Antibody replacements at a helical surface of adenosylmethionine decarboxylase

The binder covers a surface formed mainly by two helices and their adjoining loops on adenosylmethionine decarboxylase from a Thermodesulfobacteriota bacterium. It is an antibody Fv, with a heavy and a light variable domain. All structures here are predicted, and each effect comes from comparing computed interfaces, with nothing measured.

Target sequence: MEGKTLLVNIYNVLPELLSSDEIVKLLLIRTIEAADMTPVLHTLQIAHFPIPVKDKGFRGEYGLSAGIVLIESHVYIHTWPEKNYMRYEMSSCKDFGEKKVLNVLKTILGNKIKIEYQAIPWEIKNE

Starting binder: VH: EVQLQQSGPELVRPGASMKISCKASGYISIFDSMNWVKQSHGKNLEWIGLIYRDFDFISYNQKFKGKATLTVDKSSSTAYMELLSLTSEDSAVYYCAREVYDQDSGTYLAYWGQGTTLTVSS VL: QAVVTQESALTTSPGETVTLTCRSSTGAITESNDLNWVQEKPDHLFTGLIGGTSHRIPGVPARFSGSLIGDKAALTITGAQTEDEAIYFCALFIGAHLVFGGGTKLTVL

The two are predicted to dock like this:
Amino acid sequence: MEGKTLLVNIYNVLPELLSSDEIVKLLLIRTIEAADMTPVLHTLQIAHFPIPVKDKGFRGEYGLSAGIVLIESHVYIHTWPEKNYMRYEMSSCKDFGEKKVLNVLKTILGNKIKIEYQAIPWEIKNE
Amino acid sequence: EVQLQQSGPELVRPGASMKISCKASGYISIFDSMNWVKQSHGKNLEWIGLIYRDFDFISYNQKFKGKATLTVDKSSSTAYMELLSLTSEDSAVYYCAREVYDQDSGTYLAYWGQGTTLTVSS
Amino acid sequence: QAVVTQESALTTSPGETVTLTCRSSTGAITESNDLNWVQEKPDHLFTGLIGGTSHRIPGVPARFSGSLIGDKAALTITGAQTEDEAIYFCALFIGAHLVFGGGTKLTVL
């Protein structure tokens, strides 16, 4: 069984998009559809940073981390609004169109974003 | 063939609330969203918001936060919009419109309900 | 708040080519805005025509085409017909939000 992990670095993103639960959820929904994947709906999670506790924790950086489980594996996002930057990761044991996923990112985040990406193949042996 | 059937016209008093239904028939993807649109004076269209049936996702136009509440009944594929604290300014025709996403062609406002006329009068 | 502007009215004749335009106050309309065109005929009959700037929704006659021209979006009707008399709205996606233009009343005489 073969699979791949698509890793995407996204630069030049407007900070208000990177701080928006709405935008990040929409990115997950539309990229899952574009890749023809099957989400496990109740597993959608979002965390906001910094965590609101007395502990200052990690250097005051802001953003959100969101993900959802797929029957075929997972998709995750983490944002850095202060750096105009986001990471997107989709991993799947089912093949998918990388360009279709990237097009969704451009459509939602705007055509001025800069994308760098890598697809890393993997294999499950002993089948 | 997706068809959208809205509830019938309503005449209500100021200060009341009311709920409009939009039932979808035919196949519905979990990736489709239902949009709500207000048409004033027979011409101006304003987007109210959208809701997904199966995802925990609702988005509102800021102008309608506190005025409109969007819900969905997943088992019947029926979307609802509740309008609160009605005034004469809320008199309009309200539509549900199904947004379809196609990875090659983008986003379509492909299917529209027949509209629900709301008249707010004393 | 984005304001989307369309011609208020246009008149054409059967067989002529007419172009309706759509402009945003926030800047040039681009492919990322997934520009839609929607037709309203009498008795509140709304039908989607174009999505993704230029893609005809299945069943829409080939005389309808969408494009970007300069900073604007355009709906072109090549060989207008009397049944094309309607109000035409453009709809612009800005993030997850949707903004409609004011609508163009097209008269075909």

Binder residues carry H: for the heavy chain or L: for the light chain, and residues without a prefix belong to the target. Numbering is sequential along each chain and follows no antibody scheme. Each variant is made from, and compared with, the parent sequence, meaning the best design up to that point.

In the starting model, CDR-H1 and CDR-H2 cover the hydrophobic target residues Leu26, Ile29, Ile32, Pro39 and Leu41, while H:Glu99 in CDR-H3 forms a salt bridge with Arg30. H:Ser59 and L:His97 hydrogen-bond to Glu22, and CDR-L1 lies against Thr107 and Asn111.

With H:T107V, the binder likely ranks above the parent sequence. This CDR-H3 threonine only grazes Arg30, whereas valine rests against it. Exchanging a hydroxyl for a methyl plausibly suits the hydrocarbon stem of the arginine. Elsewhere, H:Gln103 gains hydrogen bonds to Ala34 and Lys100, and L:Ser32 meets Lys106, though L:Thr30 leaves Asn111. The replacement is carried forward.

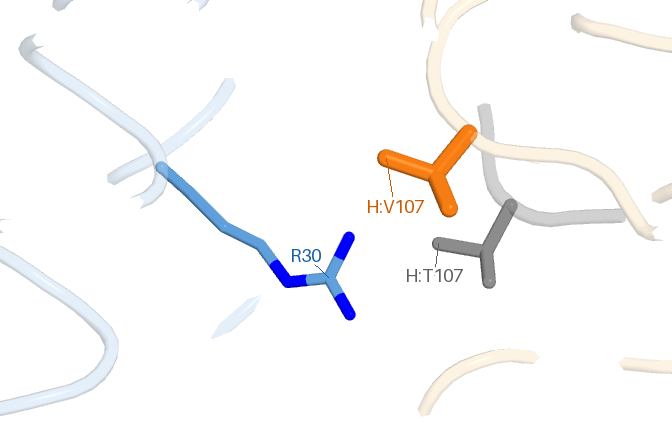
H:T107V beside target Arg30, with the old side chain in gray, the new one in orange and the target in blue. Dashes in these pictures mark polar contacts in a single prediction; the description keeps to bonds found in a majority of the models.

For the variant with H:D54L, H:S105T and L:F93L, the predicted verdict is detrimental. In CDR-H2, an aspartate that skims Leu41 becomes a leucine lying on Ile29 and Pro39. Its neighbor H:Phe55 shifts from Pro39 and Leu41 to Leu44 and Ile68, and H:Phe31 also loses Pro39. Neither H:Thr105 in CDR-H3 nor L:Leu93 in CDR-L3 holds a contact. Leucine seems well matched to the hydrophobic patch, and the loss cannot be assigned to any one replacement. The parent sequence stays.

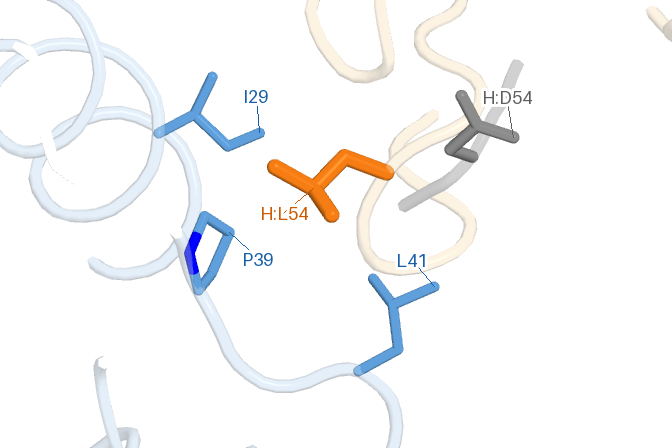
H:D54L with target Ile29, Pro39 and Leu41.

Of the two, the parent sequence and the variant with H:D54L, H:A110V and L:F93L, the better predicted binder is the variant. H:Leu54 settles on Ile29, and L:Leu93 meets Thr107, which the phenylalanine only brushed. H:Phe55 again moves to Leu44 and Ile68, now adding a backbone hydrogen bond to Lys25. This differs from the previous variant only in having H:Val110 and retaining H:Ser105. Neither CDR-H3 residue engages the target, so their direct contacts do not explain the reversal. All three replacements are kept.

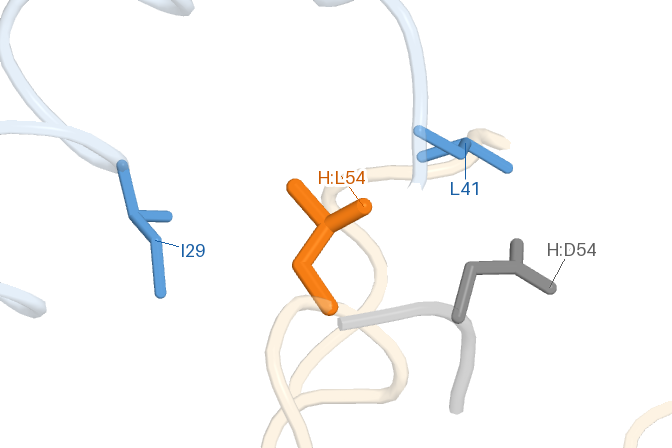
H:D54L with target Ile29 and Leu41.

With L:L93D, the binder likely ranks below the parent sequence. The aspartate gives up the leucine's contact with Thr107 for a salt bridge to Arg30, and H:Phe55 loses its bond to Lys25. Arg30 already has H:Glu99 as a partner, so another carboxylate may not repay the cost of shedding its water. Leucine stays.

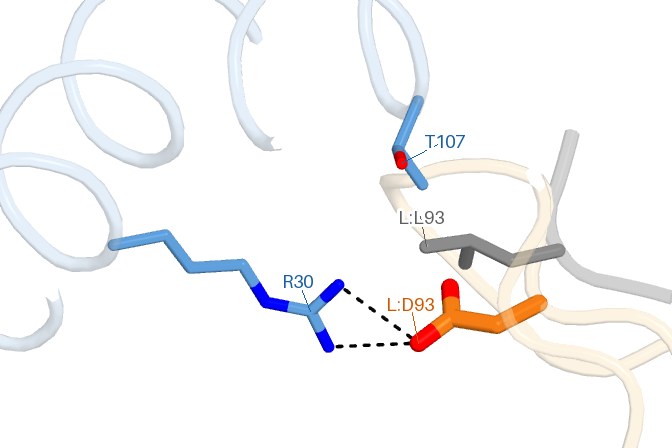
L:L93D with target Arg30 and Thr107.

The computed verdict on H:I30G is inconsequential. Removing this CDR-H1 side chain ends its contact with Pro39, and H:Tyr52 and H:Leu54 also lose some packing. In return, H:Phe55 regains Leu41 and H:Gln103 bonds to the Ala34 backbone. The isoleucine appears dispensable, perhaps because the surrounding loops adjust, but the variant is not adopted.

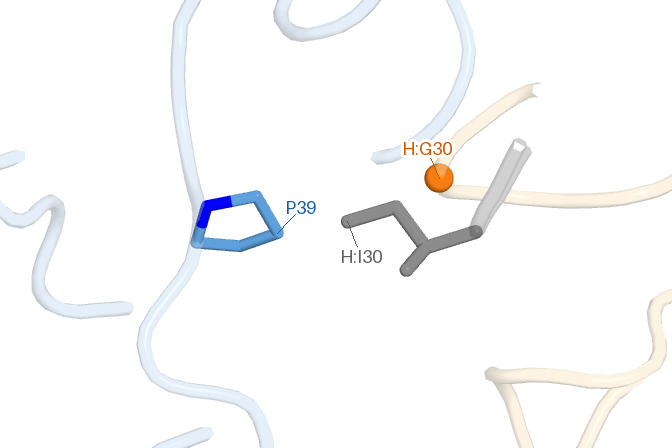
H:I30G with target Pro39.

Between the parent sequence and the variant with H:I30F, H:F55L and L:L93W, the better predicted binder is the parent, by a wide margin. The original residues touch Pro39, the patch around Ile29, and Thr107, respectively. The variant cannot be placed reliably on the target, so there are no new contacts to interpret. Crowding by the larger rings is conceivable, but no single replacement can be blamed.

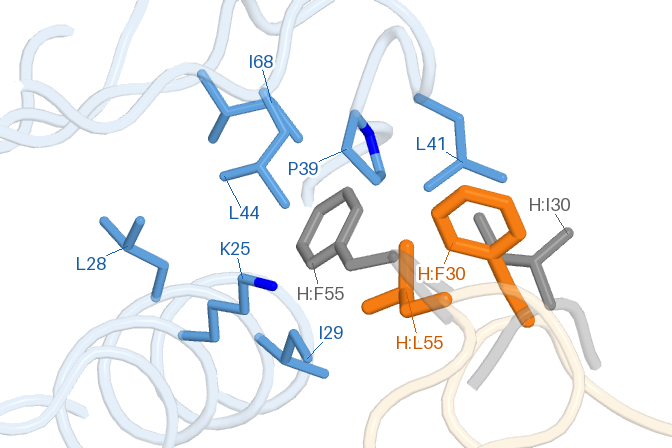
H:F55L and H:I30F with target residues including Ile29, Pro39, Leu44 and Ile68.

With L:S32T, L:N33T and L:G95L, the binder likely ranks alongside the parent sequence. Both CDR-L1 positions lose their hydrogen bonds to Asn111, although L:Thr32 keeps its backbone bond to Thr107 and adds contact with Asn103. In CDR-L3, L:Leu95 reaches Leu17, beyond the glycine's range. New packing may offset the lost polar contacts, and the parent sequence is unchanged.

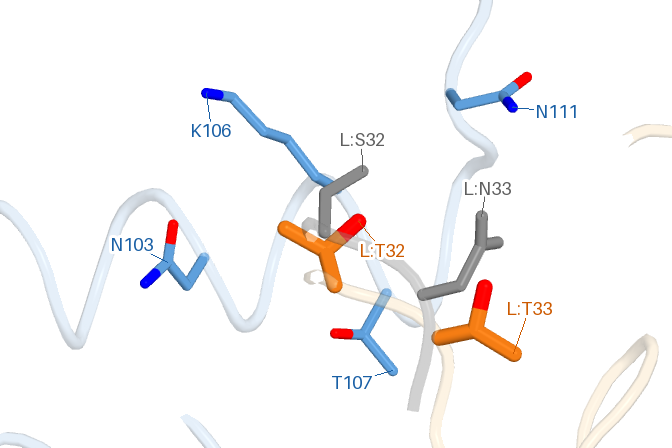
L:S32T and L:N33T with target Asn103, Lys106, Thr107 and Asn111.

For H:I30E, H:V110T and L:S32G together, the predicted verdict is inconsequential. H:Glu30 lies against Leu41 instead of Pro39, and H:Thr110, like the valine, has no lasting contact. L:Gly32 loses Lys106 and Asn111 but retains the backbone bond to Thr107, which needs no side chain. L:Thr30 takes over bonding to Asn111, which may cushion the change. None of these replacements is kept.

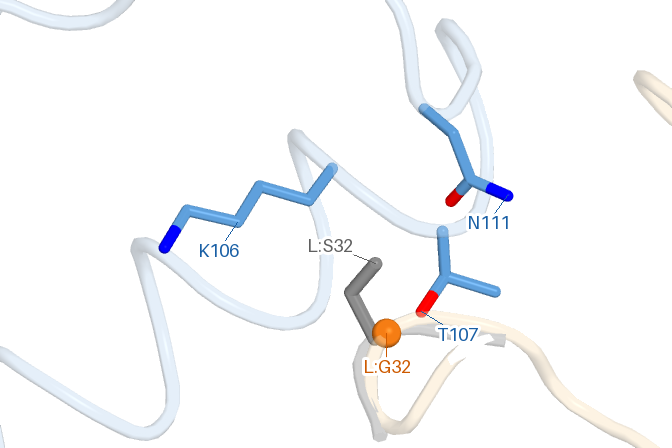
L:S32G with target Lys106, Thr107 and Asn111.

Of the parent sequence and the variant with H:F55W, H:F57L and L:S32T, neither is predicted to bind better. The broad ring of H:Trp55 spans Ile29, Pro39, Leu41 and Ile68, while the smaller H:Leu57 holds Glu22, Lys25 and Leu26 but releases Ile29. L:Thr32 again lacks the bond to Asn111, and L:Asp34 gains a salt bridge to Arg30. CDR-H2 seems able to cover its patch with different combinations of hydrophobic shapes. The parent sequence stands.

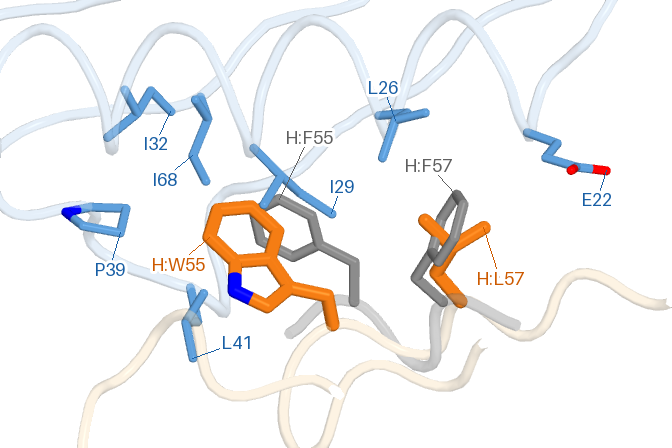
H:F55W and H:F57L with target residues including Leu26, Ile29, Pro39, Leu41 and Ile68.

With H:Y52L, the binder likely ranks level with the parent sequence. At this CDR-H2 position, leucine preserves contact with Ile29 but loses Leu26 and the tyrosine's hydrogen bond to Arg30. H:Ser33 bonds to the arginine instead, which may explain why the hydroxyl is little missed. Tyrosine is retained.

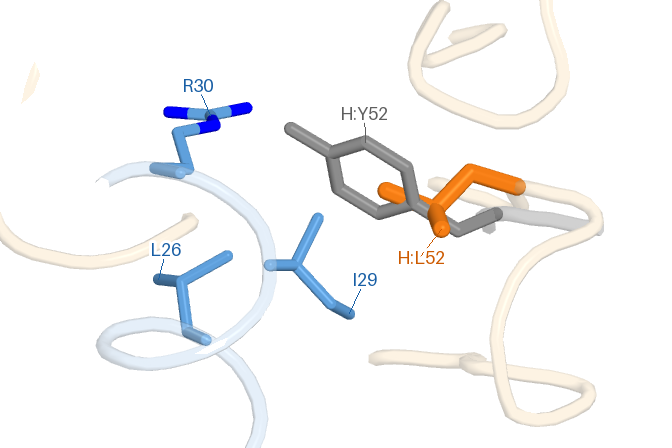
H:Y52L with target Leu26, Ile29 and Arg30.

The computed verdict on the variant with H:F55E, L:T30L and L:N33D is detrimental. Where the phenylalanine covers Ile29, Leu44 and Ile68, H:Glu55 finds no stable contact, and nearby H:Phe57 slips off Glu22 and Leu26. In CDR-L1, L:Leu30 leans on Asn111, while L:Asp33 loses the hydrogen bond to it. A charge facing the hydrophobic patch is a plausible cause, though the light-chain replacements may contribute. The variant is dropped.

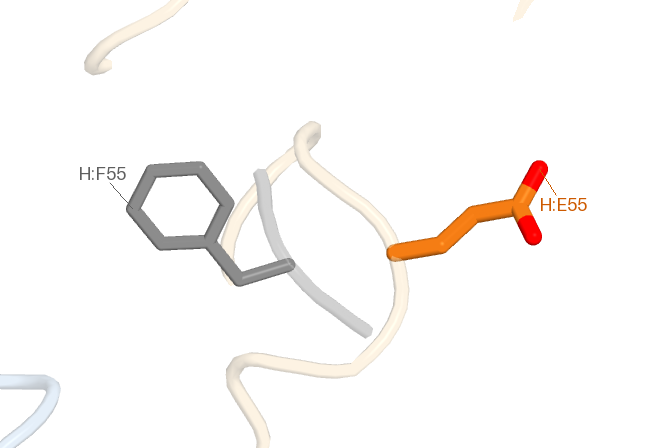
H:F55E, with the old binder laid onto the new pose and no target residue near enough to draw.

Between the parent sequence and the variant with H:F55L, H:E99N and L:L93I, neither is the better predicted binder. H:Leu55 keeps Ile29 and Leu44 but not Ile68, and L:Ile93 only skims Thr107. H:Asn99 gives up the salt bridge to Arg30, which gains a possibly compensating backbone hydrogen bond with L:Gly95. Since H:F55L is tolerated here, it is unlikely by itself to explain the earlier large loss. The parent sequence remains.

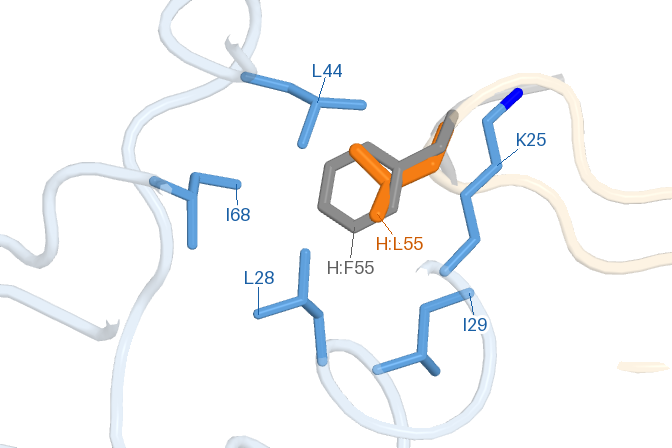
H:F55L with target Lys25, Leu28, Ile29, Leu44 and Ile68.

With H:F31V, H:Y108M and L:G95Y, the binder likely ranks far below the parent sequence. In CDR-H1, H:Val31 touches Ile29 and Glu33 but no longer reaches Ile32 or Pro39. In CDR-H3, methionine replaces neither the tyrosine's packing against Arg30 nor its hydrogen bond to Glu33, and H:Gln103 loses its bond to the Glu33 backbone. L:Tyr95 gains Leu14, Leu17, Leu109 and Gly110, yet these contacts do not rescue the variant. The missing heavy-chain rings, the bulk in place of glycine, or both could be responsible. None is carried forward.

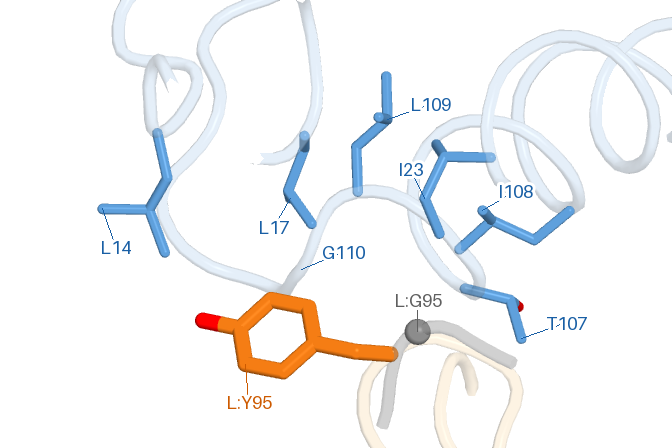
L:G95Y with target residues including Leu14, Leu17, Leu109 and Gly110.

For H:I28T, H:S105T and L:E31D together, the predicted verdict is beneficial. The heavy-chain positions, in CDR-H1 and CDR-H3, hold no contact before or after, and L:Asp31 in CDR-L1 only just reaches Asn103, so direct contacts do not explain the gain. Elsewhere, H:Phe55 returns to Pro39 and Leu41 and H:Asp56 takes over the backbone bond to Lys25, while H:Tyr52 loses its bond to Arg30 and H:Leu54 leaves Ile29. H:S105T also appears in a losing variant, so its own effect is unresolved. All three replacements are kept.

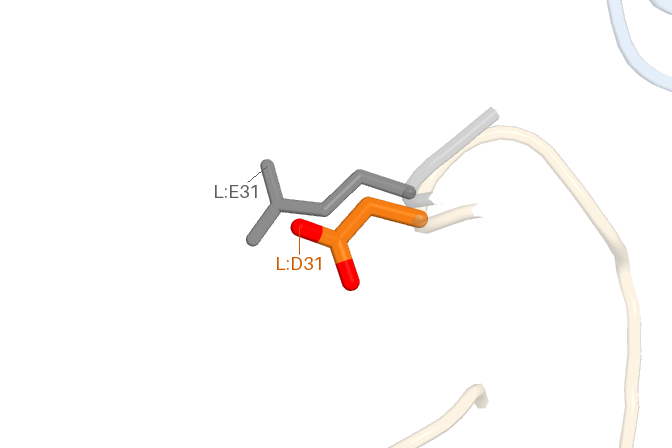
L:E31D, with no target residue near enough to draw.

This variant is the best design overall and is predicted to bind far better than the start, with a confidently modelled interface. It carries H:I28T, H:D54L, H:S105T, H:T107V, H:A110V, L:E31D and L:F93L.

Final binder: VH: EVQLQQSGPELVRPGASMKISCKASGYTSIFDSMNWVKQSHGKNLEWIGLIYRLFDFISYNQKFKGKATLTVDKSSSTAYMELLSLTSEDSAVYYCAREVYDQDTGVYLVYWGQGTTLTVSS VL: QAVVTQESALTTSPGETVTLTCRSSTGAITDSNDLNWVQEKPDHLFTGLIGGTSHRIPGVPARFSGSLIGDKAALTITGAQTEDEAIYFCALLIGAHLVFGGGTKLTVL

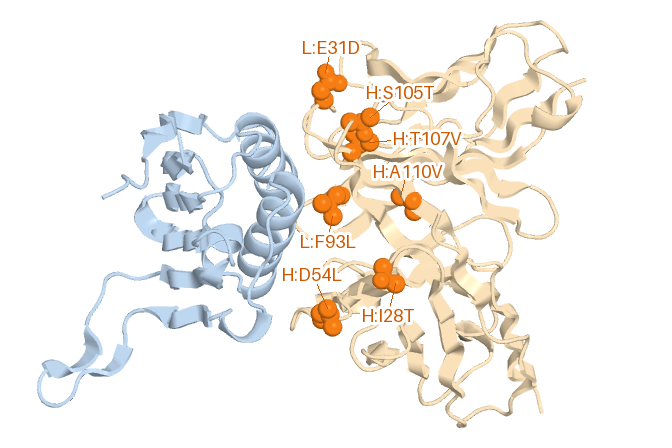
The final complex, with the target in pale blue, the binder in pale orange and side chains that differ from the start as orange spheres.

The predictions favor a binder that covers target Leu26, Ile29, Ile32, Pro39 and Leu41 with hydrophobic side chains, here H:Phe31, H:Tyr52, H:Leu54, H:Phe55 and H:Phe57. Size has some latitude in CDR-H2, where variants with leucine or tryptophan hold their rank. Around Arg30 and Glu33, they favor nonpolar H:Val107, the only improvement isolated by a single replacement, in a design that retains the ring and hydroxyl of H:Tyr108. H:Glu99 and L:Asp34 pair with Arg30, although that arginine appears to accept other polar partners. Hydrogen bonds complete the interface, from H:Ser59 and L:His97 to Glu22, from H:Gln103 to Glu33 and Lys100, and from CDR-L1 to Thr107 and Asn111.

The predictions disfavor aspartate in place of L:Leu93, even with the salt bridge it gains. On the weaker evidence of combined replacements, they also caution against a negative charge in place of H:Phe55, removing the rings of H:Phe31 and H:Tyr108, and putting large aromatics in place of H:Ile30, L:Leu93 or L:Gly95.